Substitutions in a minibinder designed against a 2Fe-2S ferredoxin-type domain-containing protein

Target sequence: MAKLARVDENGKIEETVEASLDEELVDQGEKLGVAFGCIDGRCGSCRFEVVEGMENLTALTKNELDAGMTKDEPYRLLCQCKIKKEGLIKIRV

Starting design, 88 residues: NPEFEEVKKKFKKEKEFVKVLEEVYKEVIKVAEKDEKLYKIFMNFLLFLKFFGKKSKRQRRRNLDFYEEKFKKRGEKFPRLFKLAKKQ

All structures and binding changes described here were predicted by computation, and none was measured.

The first variant combined F51W, Q59E and N63Q, and its engagement with the target likely faded. In the starting binder, Phe51 lay against target Gly37, Gln59 hydrogen-bonded to the Gly33 backbone and touched Val93, and Asn63 hydrogen-bonded to Arg47. A larger ring, a new charge or a longer amide could each have disturbed this fit, but the variant could not be placed reliably on the target.

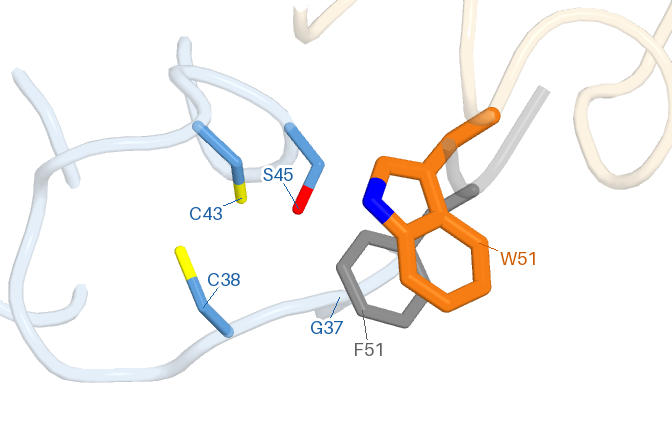
F51W near target Gly37, Cys38, Cys43 and Ser45, with the old side chain gray, the new one orange and target residues blue. Each close-up shows one of several predicted models, with close polar atoms joined by dashes; some don't hold up in repeat predictions, and the text doesn't count them.

Following I41M, F51H and K55M, the complex was predicted to be less stable. The substitutions altered the binder's contacts with target Gly68 (from Ile41) and Gly37 (from Phe51), and replaced Lys55, which had hydrogen-bonded to the Ser45 backbone. Methionine cannot donate such a bond, although the uncertain pose left the cause open.

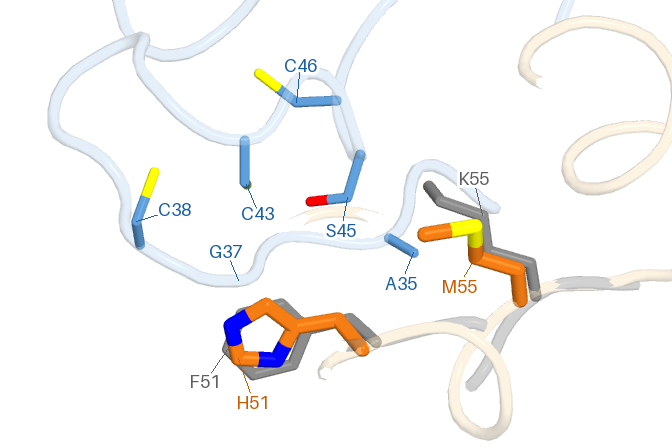
F51H and K55M near target Ala35, Gly37, Cys38 and Ser45.

With F51L, N63V and F66L, predicted binding deteriorated. Phe66, in the binder's fourth helix, had rested on target Arg47, Met69 and Tyr75. The leucines offered less surface than the rings they replaced, and valine could not reproduce Asn63's hydrogen bond to Arg47. No dependable pose emerged to test these explanations.

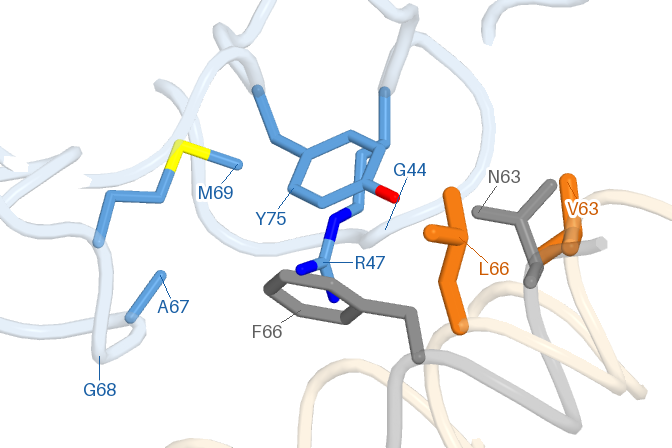
F66L and N63V near target Arg47, Met69 and Tyr75.

L47M and F51Y, both in the third helix, produced weaker predicted binding. Binder Leu47 had only grazed target Arg42, Gly44 and Ser45, while Phe51 met Gly37. Both substitutions were conservative, and with the variant's placement in doubt, the contacts did not explain the decline.

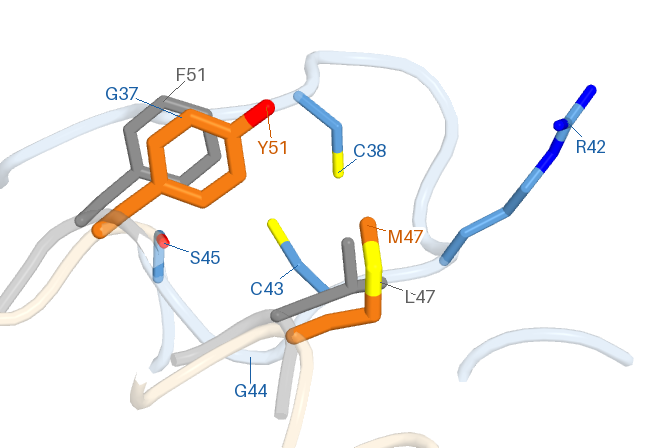
F51Y and L47M near target Gly37, Arg42, Gly44 and Ser45.

F51Y paired with F66Q probably impaired binding. Glutamine put a polar amide where the binder's ring had covered target Arg47, Met69 and Tyr75, plausibly a poorer match for that patch. The pose was again unreliable, and the two effects could not be separated.

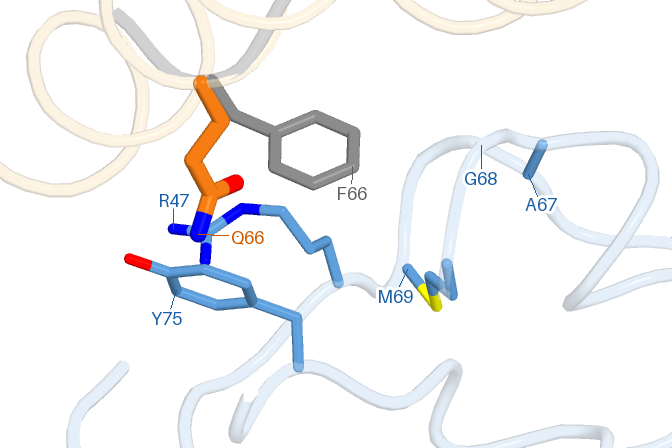
F66Q near target Arg47, Met69 and Tyr75, with the variant laid onto the earlier design's pose.

The combination of K40Y, I41Q and F48Y was predicted to reduce affinity. Binder Lys40 had formed a salt bridge with target Asp66, despite the nearby positive charge of Lys62. Ile41 had touched Gly68, and Phe48 had just reached Ser45. Removing the salt bridge may have cost more than relieving the repulsion gained, but the modelled complex was too uncertain to tell.

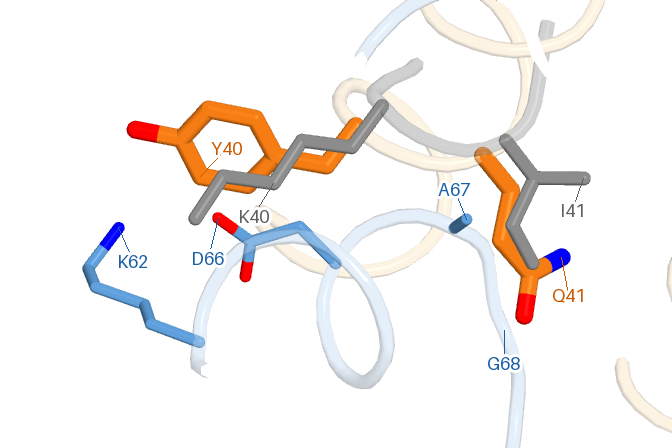
I41Q and K40Y near target Lys62, Asp66 and Gly68.

The next variant carried E14S, L47M and Y67R, and its engagement with the target likely intensified greatly. Binder Met47 settled against target Arg42 and Cys43, where leucine had made only glancing contact. Arg67 hydrogen-bonded to the Cys43 backbone, whereas tyrosine had bonded to that of Gly44. Position 14 made no lasting contact before or after.

Elsewhere, binder Asn44 gained a hydrogen bond to the target's Arg42 backbone and contact with Cys43, and Phe51 reached Cys38, while Lys55 lost its bond to Ser45 and Lys37 its contact with Asp66. Flexible methionine and long, hydrogen-donating arginine may together have fitted this cysteine-rich loop more closely, though neither was tested alone. All three substitutions were carried forward.

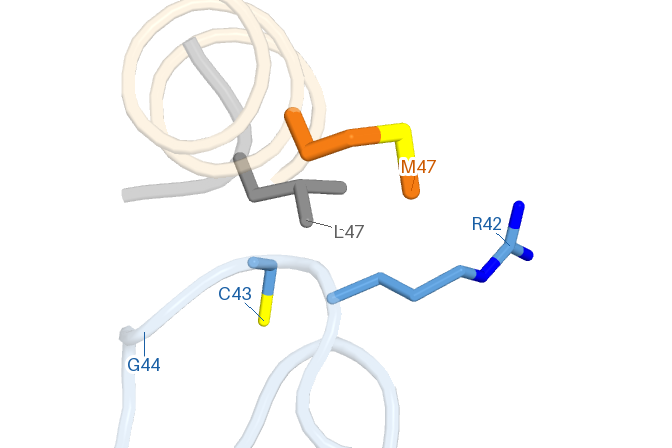
L47M near target Arg42, Cys43 and Gly44.

Following F51Y and K55L, the complex was predicted to be far more stable than that of the best design so far. Binder Tyr51 covered target Gly37, Cys38 and Cys43, as phenylalanine had. Leu55 kept lysine's contact with Ala35 but not with Ser45. The model also showed a salt bridge from binder Lys73 to target Glu73, while Asn63 lost its packing against Arg47.

Leucine may have suited the small, nonpolar Ala35 better than a charged residue, but these modest shifts did not fully explain the gain. F51Y had appeared in two variants that fared worse, so its value may depend on the surrounding sequence. Both substitutions were retained.

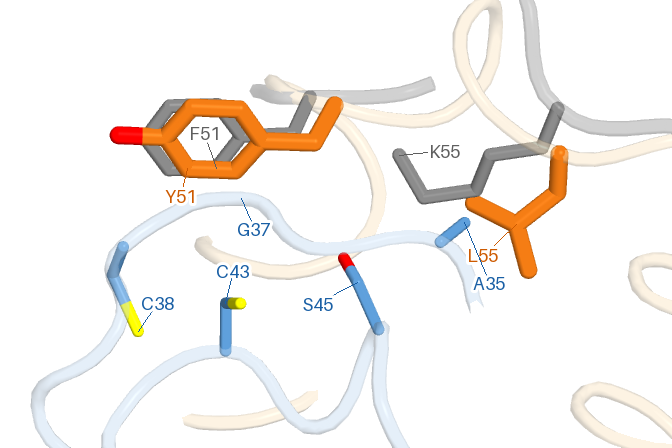
F51Y and K55L near target Ala35, Gly37, Cys38 and Cys43.

With K54R, F66M and K73D, predicted binding deteriorated sharply relative to the best design so far. Binder Arg54 hydrogen-bonded to the target's Phe36 backbone and touched Gly37, where lysine had hardly engaged. However, Met66 kept Arg47 and Tyr75 while losing Met69, and Asp73 could not pair with the like-charged Glu73. Binder Lys37, Ile41 and Gln59 also lost contacts, with Leu65, Gly68 and Val93 respectively. These losses apparently outweighed the new bond.

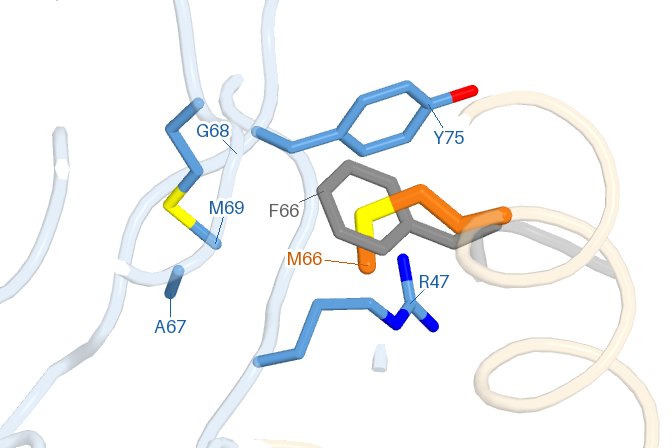
F66M near target Arg47, Met69 and Tyr75.

Q59N, N63D and F66E produced much weaker predicted binding, with no trustworthy pose. The binder's amides at 59 and 63 had hydrogen-bonded to the backbones of target Gly33 and Gly44. Asparagine shortened the reach of the first, aspartate removed a potential donor from the second, and glutamate replaced the ring covering Met69 and Tyr75. Adding negative charge near target Arg47 evidently did not compensate.

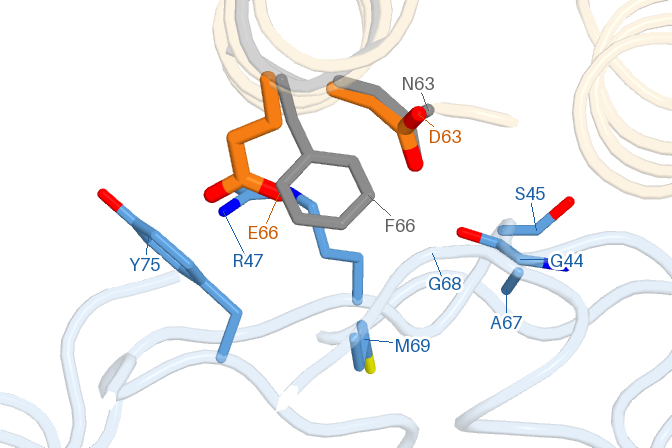
F66E and N63D near target Gly44, Arg47, Met69 and Tyr75, with the variant laid onto the earlier design's pose.

N44W, M47F and R67L probably impaired binding severely. All three original binder residues had converged on target Cys43, with Asn44 and Arg67 hydrogen-bonding to the backbones of Arg42 and Cys43. Bulky rings may have crowded the loop, and leucine had no side-chain donor to offer, although the variant's position could not be established.

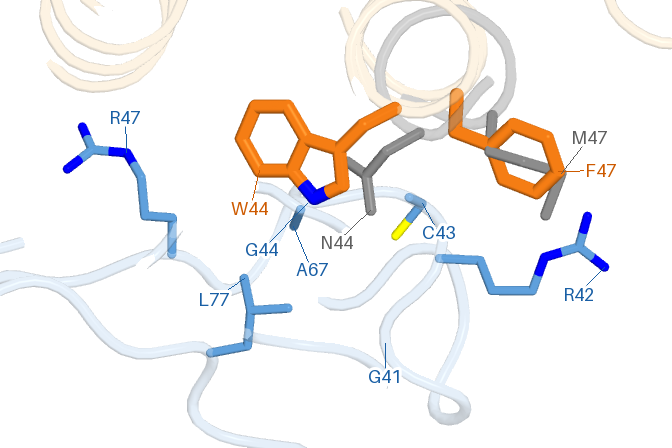
N44W and M47F near target Arg42, Cys43 and Ala67.

The combination of F4L, R58K and R67F was predicted to reduce affinity greatly. Binder position 4 stayed out of contact, and Lys58 gained a hydrogen bond to the target's Val93 backbone. Phe67, however, only brushed Arg47, and the bond to Cys43 disappeared. Binder Asn44 also lost its bond to Arg42 and its contact with Cys43, and Leu55 shifted from Ala35 to Ser45, suggesting a looser hold on the loop.

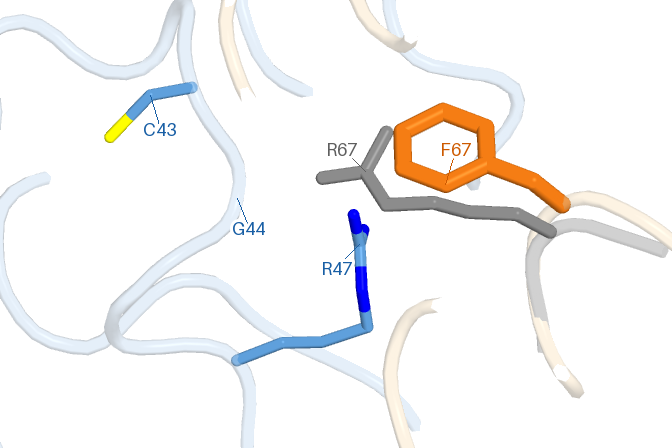
R67F near target Cys43, Gly44 and Arg47.

In the variant with K37R, K40M and F66M, engagement with the target likely faded markedly. Binder Lys37 had hydrogen-bonded to the target's Leu65 backbone, which arginine might also do. The methionines, though, removed the charge that paired with Asp66 and the ring that spanned Arg47, Met69 and Tyr75. The pose was too doubtful to show which mattered more.

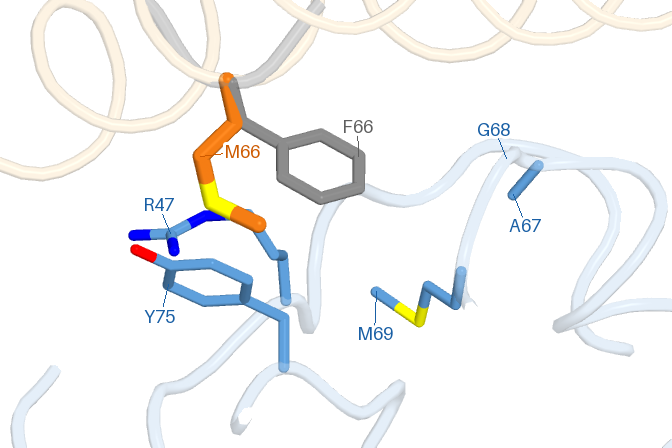
F66M near target Arg47, Met69 and Tyr75, with the variant laid onto the earlier design's pose.

Following M47L, L55F and R67Y, the complex was predicted to be far less stable. The variant restored the binder's starting residues at 47 and 67 and enlarged the side chain facing target Ala35. No reliable pose was found, but the result was consistent with Met47 and Arg67 helping to secure Arg42 and Cys43. Phe55 may also have contributed.

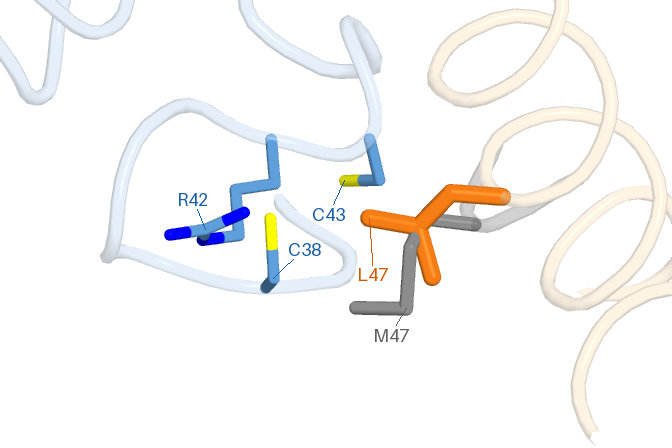
M47L near target Cys38, Arg42 and Cys43.

With E3D and S56P, predicted binding remained essentially unchanged. Binder position 3 made no lasting contact, and Pro56, in a loop, only skimmed target Ala35. Binder Gln59 moved its hydrogen bond from the Gly33 backbone to that of Ala35, and Leu55 picked up Ser45. This rearrangement brought no clear advantage, and neither substitution was kept.

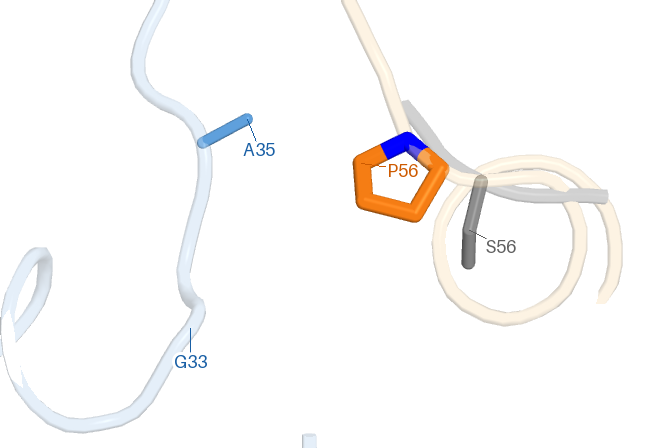
S56P near target Gly33 and Ala35.

R58K and R67F, this time without F4L, produced much weaker predicted binding. Binder Lys58 again bonded to the target's Val93 backbone, and Asn63 gained a bond to Arg47. Yet Phe67 scarcely reached Arg47, and the backbone bonds from positions 67 and 44 to Cys43 and Arg42 were again lost. F4L was therefore unnecessary for the decline. The contacts implicated R67F, although it was never separated from R58K.

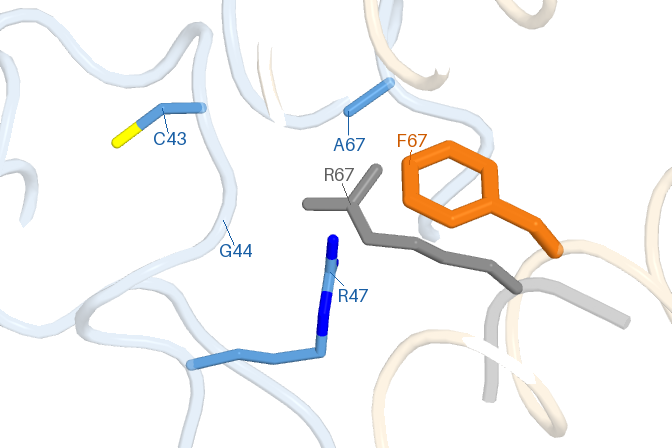
R67F near target Cys43, Gly44, Arg47 and Ala67.

The best design overall carried E14S, L47M, F51Y, K55L and Y67R. It had a confidently modelled interface and was predicted to bind far better than the starting design.

Final sequence: NPEFEEVKKKFKKSKEFVKVLEEVYKEVIKVAEKDEKLYKIFMNFLMFLKYFGKLSKRQRRRNLDFREEKFKKRGEKFPRLFKLAKKQ

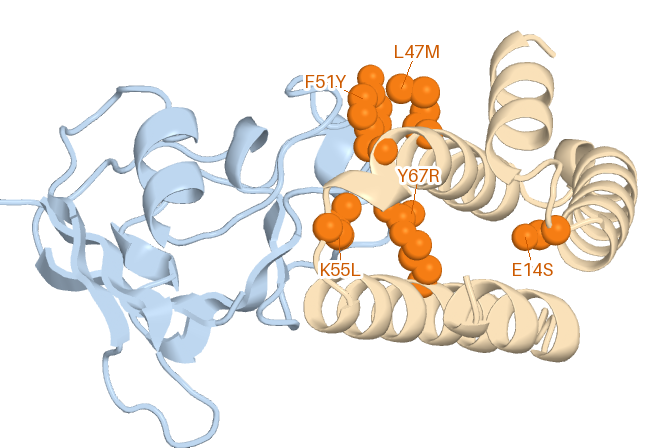
The whole final complex, with the target pale blue, the binder pale orange and side chains that differ from the start shown as orange spheres.

Taken together, the predictions favored a close fit to the target loop from Ala35 to Gly44. On the binder, this meant hydrogen-bonding side chains at Asn44, Asn63 and Arg67 to meet the backbone of target residues 42 to 44, a flexible methionine at 47, an aromatic ring at 51 over Gly37, Cys38 and Cys43, and an aliphatic residue at 55 beside Ala35. Around this centre, the favored designs kept Phe66 on target Arg47, Met69 and Tyr75, and lysines at 40, 70 and 73 opposite target Asp66 and Glu73. Binder Lys37, Gln59 and Arg62 supplied outlying backbone bonds.

The predictions disfavored variants that replaced Phe66, put a nonpolar residue at 67, added bulk at 44 and 47, or removed the positive charge at 40 or 73. New peripheral hydrogen bonds did not offset losses at the central loop. Because every variant combined substitutions, these preferences were better supported as a set than for any single position.